Designing a nanobody against bacterial phosphoglycolate phosphatase

The target is a bacterial phosphoglycolate phosphatase, or possibly one domain of it. The site spans helices, a strand and adjoining loops, mixing hydrophobic side chains with charged ones, mostly acidic.

Target sequence: MYNTYIFDLDGTLLDTITDLAASCNYALRTHGMPEHSVDDVRRFVGNGVRKLMERAIPHGAENPDFEATFATFREHYMHHSLDTTQPYPGIPEVLAELKARGCRLAVVSNKMMAATVELCRHFFPDTIEVAIGEHEAEGIRKKPAPDTVFAALRELGVEKDRAVYVGDSDVDVQTAANSGLPCISVLWGFRDRDFLIQHGAKTFISAPSELLL

Starting nanobody: EVQLVESGGGLVQPGGSLRLSCAASGFTFDDSAMSWVRQAPGKGLEWIGRIEFSGSTDYNPSLKSLVTISRDNSKNTLYLQMNSLRAEDTATYYCAKISEYSVRRSSDLGALDYWGQGTTVTVSS

Predicted structure:
């Protein structure tokens, strides 16, 4: 039985897509570029915010306005990440129960470090202990590299032998594999069951309460 | 090397106001959450409040009406504005950095990994 839970954030604990899409489209509009649907942005999320904007901006990183547009996105999102973002139904209750059982809880994300910690402090201050976002400038490689998972385990002071990874995407399946952790794939997030199966997912849950079984 | 240097302390009369500053260096201030903590003579440490990179604040409820925390990321400087000061606000005031990865409730002083030397505020007639 697991005593340590490493969670993805976007699409797993928090429904962030509306705020991410709003900031993406704000940046695109500000720089005279075509906007995207929420569904498009959902497909762009998972590999960090730079990659999200590479996918969203015409010609990607080759666009001469890429860095300015990306800077606009980062600035906007840092002030708007709480506009509509909420935990998925059942998440706060499950985290509280896991904590009451003595489980150790952490978040790892490819989202900007500052946004990751601020969201977790806002929504989960009594349950989540450690959150690690994108931090490559400090030598911690982003998911699917295992670096953020190992950093989270180190910060918790726990061994990985009873830890489990919980996420909603192919990046999470790969991260768990690269970390040597079992992976629970959630079906309420950004990717459907068929997509997850194609990317090696084996264990699925349809509701947060199933983490307690 | 992380350094936090508080300044602006001194003697102030009851009912007065004071603004403390904390100059930060040796880390990426723009991405860091910061805290103020105080220690009255002969008393334990008391958490005052936190400020996120975004400017979002959270305060000790017993001090909320007294204090305002702000930051200037272009100057790597944290501020504590105190108003309507009372003799009981006499203390050493510390600037502190919140541990990079900790997301625990801010009143948990164990989440603070670097502290300044402190600046002393004396509220007296």
């Amino acid at each position: 039985m697991y005593n340590t839970y490493i969670f993805d954030l976007d699409g797993t604990l928090l429904d962030t897509i509306t705020d991410l899409a709003a900031s993406c489209n704000y940046a695109l509009r500000t720089h005279g570029m075509p906007e995207h649907s929420v569904d498009d942005v959902r497909r762009f999320v998972g590999n960090g915010v730079r990659k999200l904007m590479e996918r969203a901006i015409p010609h990607g990183a080759e666009n001469p306005d890429f860095e300015a547009t990306f800077a606009t996105f980062r600035e906007h999102y840092m002030h708007h990440s709480l506009d509509t973002t909420q935990p998925y139904p059942g998440i706060p209750e499950v985290l509280a129960e896991l904590k009451a059982r003595g489980c150790r809880l952490a978040v790892v994300s490819n989202k900007m470090m500052a946004a990751t910690v601020e969201l977790c402090r806002h929504f989960f201050p009594d349950t989540i202990e450690v959150a690690i976002g994108e931090h490559e400038a400090e030598g911690i490689r982003k998911k699917p590299a295992p670096d953020t998972v190992f950093a989270a385990l180190r910060e918790l002071g726990v061994e990985k032998d009873r830890a489990v990874y919980v996420g909603d995407s192919d990046v999470d399946v790969q991260t768990a594999a690269n970390s040597g952790l079992p992976c629970i794939s959630v079906l309420w997030g950004f990717r459907d069951r068929d997509f997850l199966i194609q990317h090696g997912a084996k264990t699925f849950i349809s509701a947060p309460s199933e983490l307690l079984l | 090397e992380v350094q936090l240097v508080e300044s602006g302390g001194g003697l102030v009369q009851p009912g007065g106001s004071l603004r403390l500053s904390c100059a930060a260096s040796g880390f990426t201030f723009d991405d860091s959450a910061m805290s103020w903590v105080r220690q009255a003579p002969g008393k334990g440490l008391e958490w005052i409040g936190r400020i996120e990179f975004s400017g979002s604040t959270d305060y000790n409820p017993s001090l909320k009406s007294l204090v305002t925390i702000s930051r200037d990321n272009s100057k790597n400087t944290l501020y504590l504005q105190m108003n309507s000061l009372r003799a009981e606000d006499t203390a050493t005031y510390y600037c502190a950095k919140i541990s990079e990865y900790s997301v625990r409730r801010s009143s948990d002083l164990g989440a603070l990994d670097y502290w300044g030397q402190g600046t002393t505020v004396t509220v007296s007639s």

None of these binders has been made or assayed; all structures and outcomes are computed. Numbering runs sequentially along each chain, not by an antibody scheme.

Initially, the binder's CDR2 loop meets the target's helical residues M78, A114, E118 and R121, while CDR3 runs along the target strand V130 to I132 and its flanking loops. Each round edits the baseline, the best binder so far, and is compared with it.

1. Q: What does F53M in CDR2 do?
A: It is predicted to strengthen binding and enters the baseline. Methionine rests against target M78 and A114, just as phenylalanine does. Its flexible chain may fit this hydrophobic patch better, though the contacts show no difference.

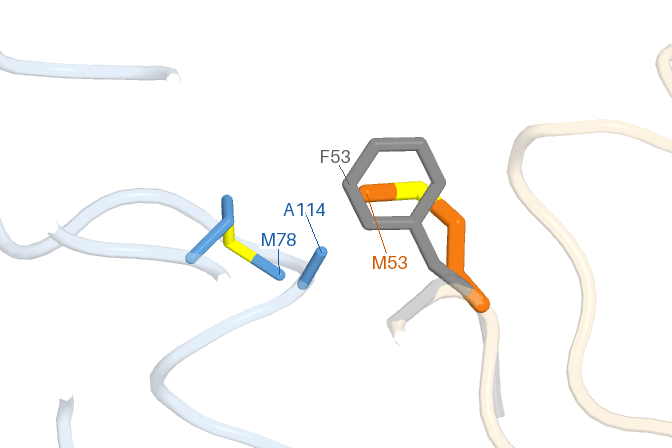
F53M beside target M78 and A114, with the old side chain gray, the new one orange and target residues blue. Here and below, any dashes link polar atoms that lie close in one sampled model; some don't hold up in repeat predictions, and the text doesn't count them.

2. Q: How do E100S and V103Y in CDR3 fare together?
A: Predicted binding is much weaker, so both are dropped. In the baseline, E100 hydrogen-bonds to target H135, and V103 nestles among target V117, C120, R121 and I128 through A131. The edited binder cannot be placed reliably. Tyrosine may be too large for valine's niche, but neither edit is tested alone.

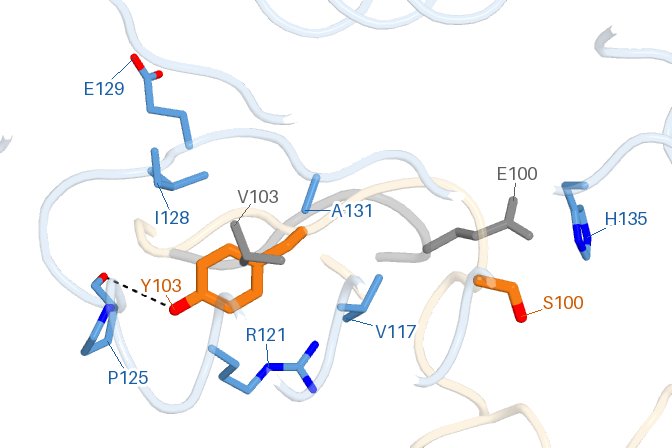
V103Y and E100S with target V117, R121, I128, A131 and H135.

3. Q: What follows from Y101L with S102D in CDR3?
A: The pair is predicted to be deleterious, and the baseline stands. Leucine keeps tyrosine's packing against target M113, I132 and E155 and its backbone hydrogen bond with A131, but loses both packing and a hydrogen bond to H135. Binder D102 retains the backbone bond to target R121. The missing ring, or added negative charge near an acidic surface, could be responsible.

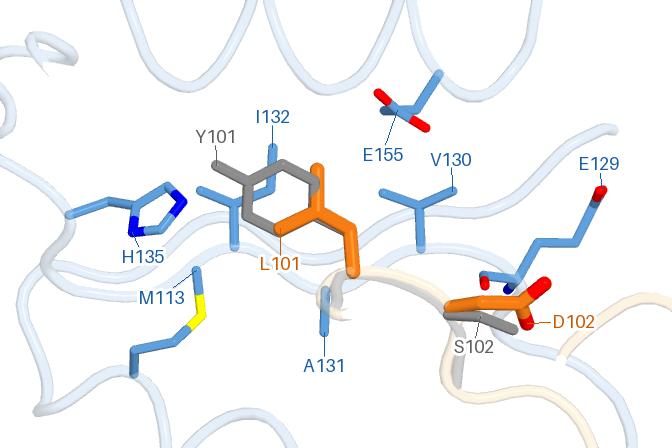
Y101L and S102D with target M113, E129, I132, H135 and E155.

4. Q: What is the effect of E52H in CDR2?
A: This variant is expected to be a weaker binder and is set aside. Binder E52 forms a salt bridge with target R121 and lies against E118 despite their like charges; histidine makes no lasting contact. Binder R50, M53 and S54 also lose contacts, suggesting that the bridge positions the whole loop.

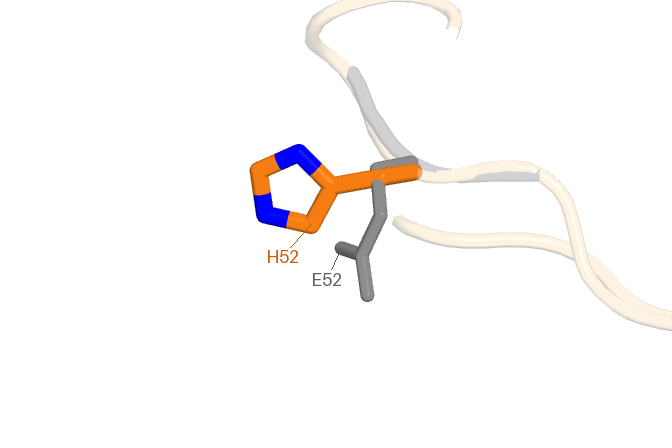
E52H, with the old binder laid onto the new pose.

5. Q: What happens with S102G and L112F in CDR3?
A: They are predicted to weaken binding, and neither is kept. Glycine preserves the backbone bond to target R121, but binder V103 loses touch with target V117. Binder position 112 has no stable target contact before or after. Glycine may loosen the loop, although an indirect effect of phenylalanine is also possible.

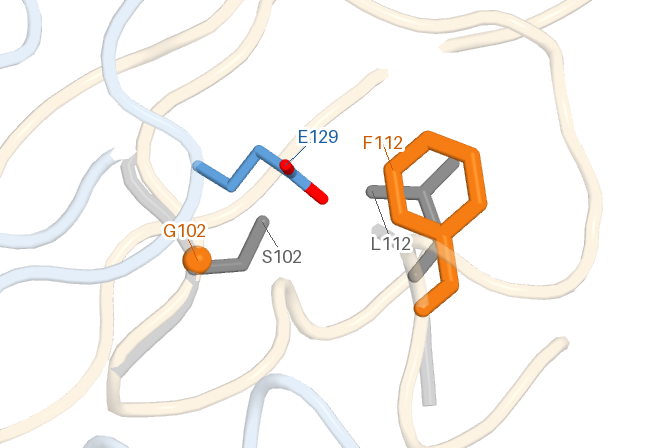
S102G and L112F with target E129.

6. Q: How does S54T in CDR2 compare with the baseline?
A: Predicted binding is weaker, so serine stays. It hydrogen-bonds to target E118, whereas threonine only grazes M78 and E118. The extra methyl group probably keeps the hydroxyl from lining up with its partner.

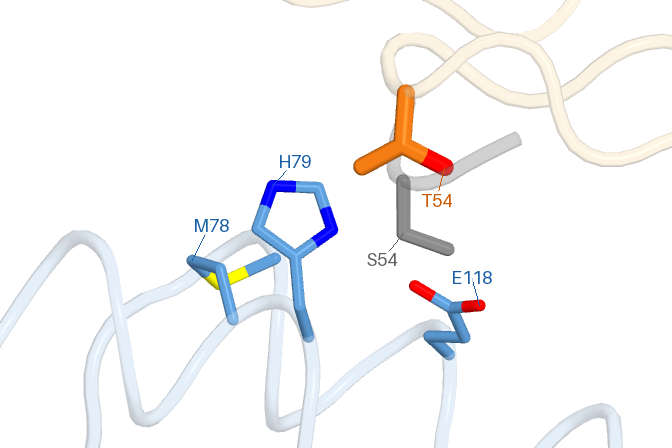
S54T with target M78, H79 and E118.

7. Q: What comes of M53E in CDR2 with Y101M in CDR3?
A: The combination is predicted to be strongly deleterious and is discarded. Binder E53 gives up target M78 and A114 and merely brushes R121. Binder M101 still lies against target M113, I132 and E155 but lacks tyrosine's contacts with H135. A charge at a hydrophobic patch and the lost ring may both contribute.

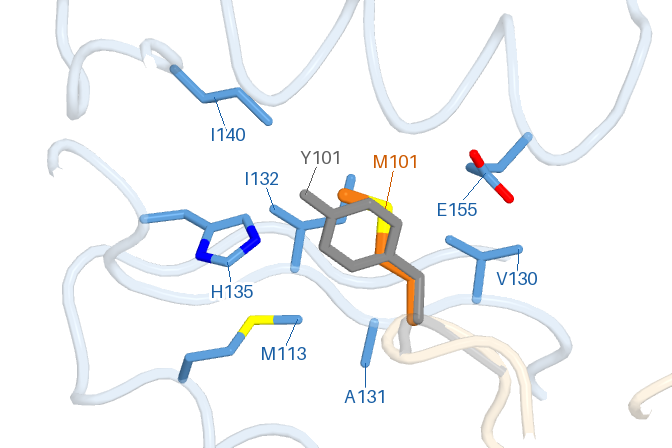
Y101M with target M113, I132, H135 and E155.

8. Q: What does E52D in CDR2 do?
A: It is predicted to weaken binding, leaving the baseline unchanged. Aspartate keeps the charge but loses the salt bridge to target R121, and binder R50, M53 and S54 again shed contacts. New interactions, including a bridge from binder R104 to target E129, do not appear to compensate. One carbon shorter, aspartate probably lacks the necessary reach.

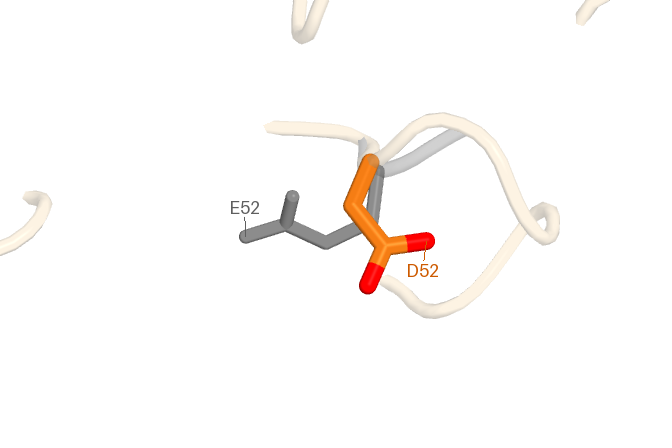
E52D, with the old binder superimposed on the new pose.

9. Q: How does E52K in CDR2 fare?
A: The edit is predicted to be deleterious and is not retained. Lysine finds no steady partner, and the same neighboring CDR2 contacts disappear. Repulsion from target R121 may contribute, but the loss shared by histidine, aspartate and lysine suggests that glutamate's length and charge matter together.

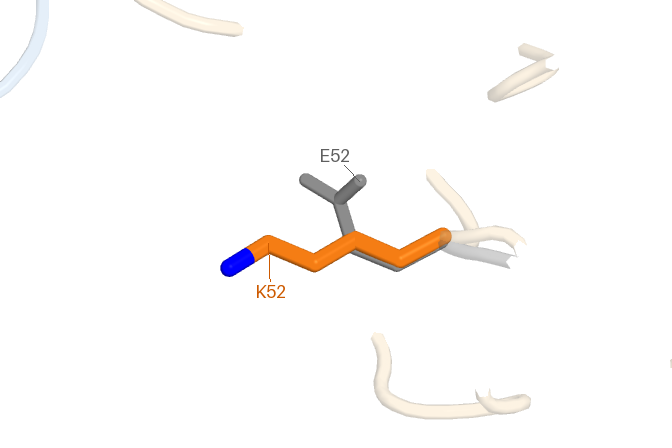
E52K, with the old binder overlaid on the new pose.

10. Q: What results from M53F in CDR2 with S99N in CDR3?
A: Predicted binding is weaker, and the baseline holds. Phenylalanine still meets target M78 and A114, asparagine only skims target R121 and E155, and binder S56 loses its hydrogen bond to target E118. Reversing round 1 plausibly explains some of the decline; the share due to S99N is unclear.

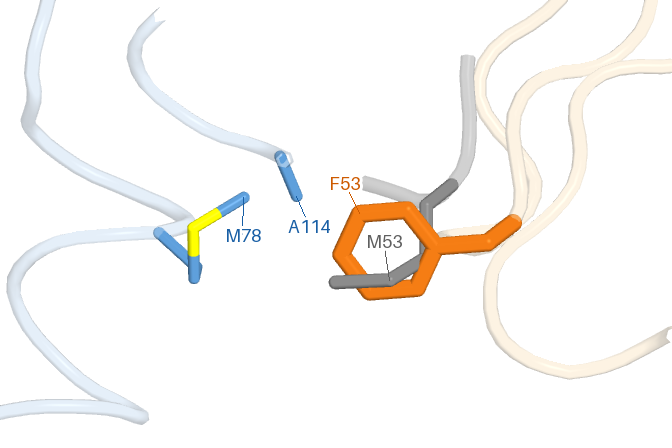
M53F with target M78 and A114.

11. Q: What happens with S99A and E100R in CDR3?
A: The pair is predicted to be beneficial, and both join the baseline. Alanine gives up a marginal contact with target R121. Arginine trades glutamate's contacts with target H135 for a salt bridge to E138, and binder S54 gains a backbone hydrogen bond to target H79. A positive charge plausibly suits this acidic loop position, though the two edits are not separated.

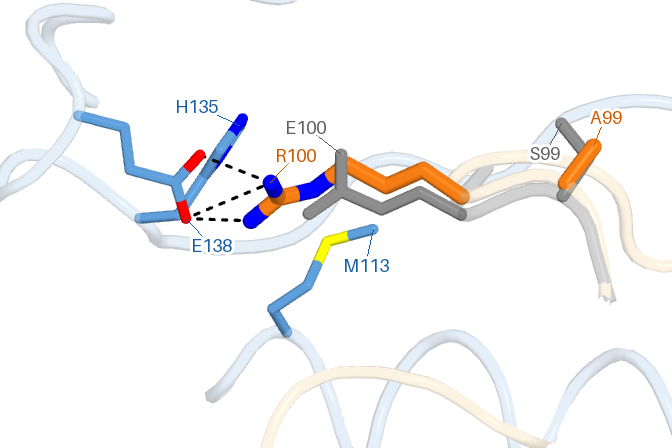
E100R and S99A with target M113, H135 and E138.

12. Q: How do V103Q and R105V in CDR3 affect the design?
A: It is expected to be a far weaker binder, so both are rejected. No dependable bound structure emerges. In the baseline, V103 fills a largely hydrophobic niche, while R105 makes a backbone hydrogen bond with target P125 and a salt bridge with D126. Burying a larger, polar glutamine and removing that bridge could each be costly.

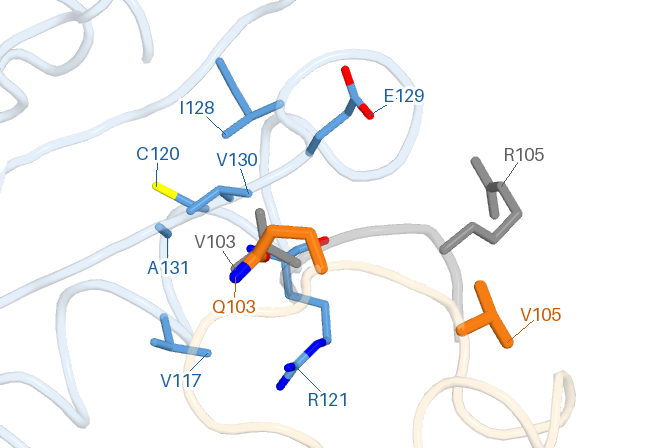
V103Q and R105V with target V117, C120, R121, I128 and E129.

13. Q: What is the effect of S102R in CDR3?
A: It is predicted to weaken binding, and serine remains. Arginine keeps the backbone bond to target R121 and adds a hydrogen bond to the backbone of target E155, yet binder V103 loses contact with target V117. The same loss accompanies glycine in round 5, so serine may help seat the neighboring valine.

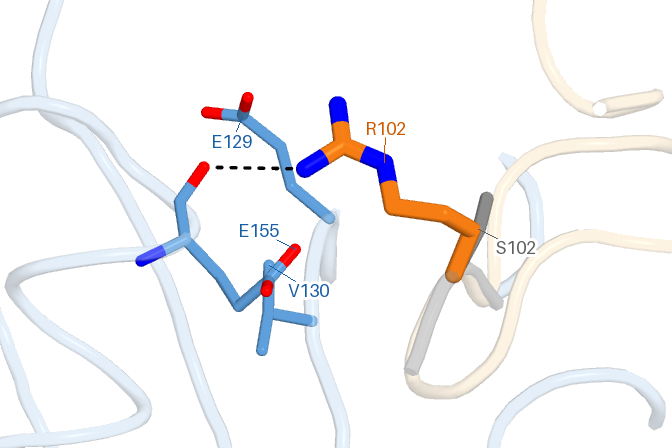
S102R with target E129, V130 and E155.

14. Q: What does Y101T in CDR3 do?
A: Predicted binding is weaker, so tyrosine is retained. Threonine keeps the backbone bond with target A131 and hydrogen-bonds to E155, but forfeits the packing against target M113, I132, H135 and E155, along with the hydrogen bond to H135. A small polar group apparently cannot replace the ring's broad surface.

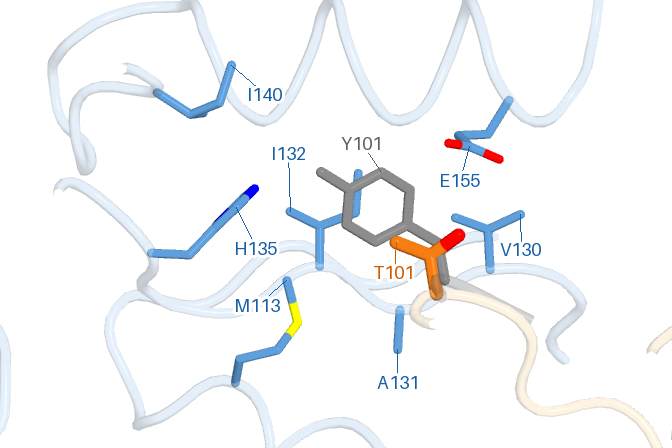
Y101T with target M113, A131, I132, H135 and E155.

15. Q: What comes of D30K in CDR1 with A111G in CDR3?
A: Predicted binding is stronger, and both are carried forward. Neither position steadily touches the target before or after. Elsewhere, binder R100 gains packing against target M113, while binder S54 loses its backbone bond to target H79. These contacts do not clearly explain the gain; longer-range attraction to the acidic site or altered loop flexibility might.

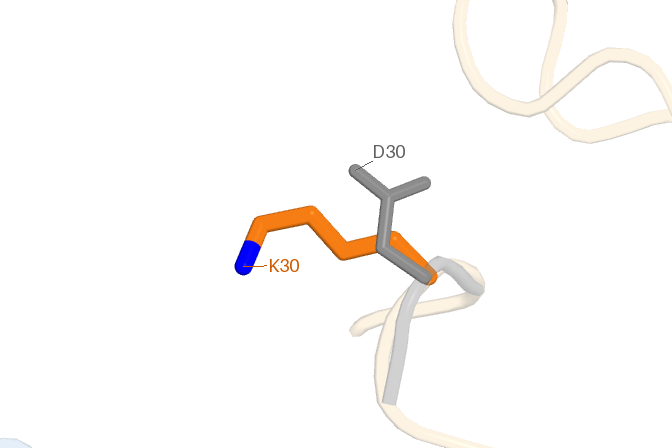
D30K, with no target residue near enough to draw.

16. Q: How do A99K and Y101M in CDR3 fare together?
A: They are predicted to weaken binding greatly, and neither is adopted. Where alanine scarcely reaches target R121, lysine forms a salt bridge with target E155. Methionine, however, loses tyrosine's contacts with target M113 and H135, and binder E52 loses packing against target R121. Both rounds containing Y101M fall sharply, which implicates it without isolating it.

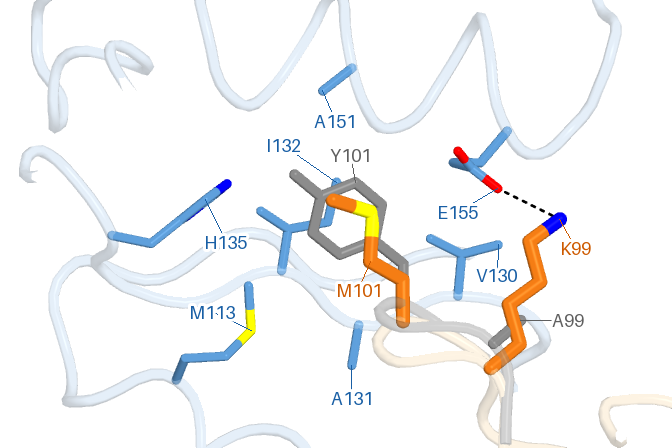
Y101M and A99K with target M113, I132, H135 and E155.

The best design is the baseline from round 15, carrying D30K, F53M, S99A, E100R and A111G. It is expected to be a much stronger binder than the starting nanobody, and its interface is modelled with confidence.

Final nanobody: EVQLVESGGGLVQPGGSLRLSCAASGFTFKDSAMSWVRQAPGKGLEWIGRIEMSGSTDYNPSLKSLVTISRDNSKNTLYLQMNSLRAEDTATYYCAKIARYSVRRSSDLGGLDYWGQGTTVTVSS

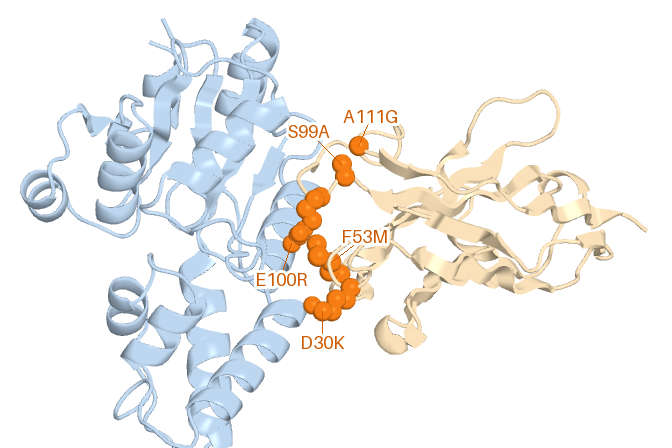
The whole final complex, with the target pale blue, the binder pale orange and side chains that differ from the start as orange spheres.

The predictions favor a CDR3 that pairs its backbone with target P125, E129 and A131. Along that loop, they favor tyrosine at binder position 101, covering target M113 and I132 while bonding to H135, and serine at binder position 102. Paired edits also support, less directly, a compact hydrophobic valine at 103 and arginines at 100 and 105, facing target E138 and D126.

In CDR2, they favor glutamate at 52 to reach target R121, methionine at 53 near target A114, and serine at 54, which joins binder S56 in bonding to target E118. They disfavor shortening or reversing the charge of binder E52, branching at 54, removing the ring at 101 and, probably, enlarging 103. In these models, a new hydrogen bond or salt bridge seldom makes up for disturbing that core.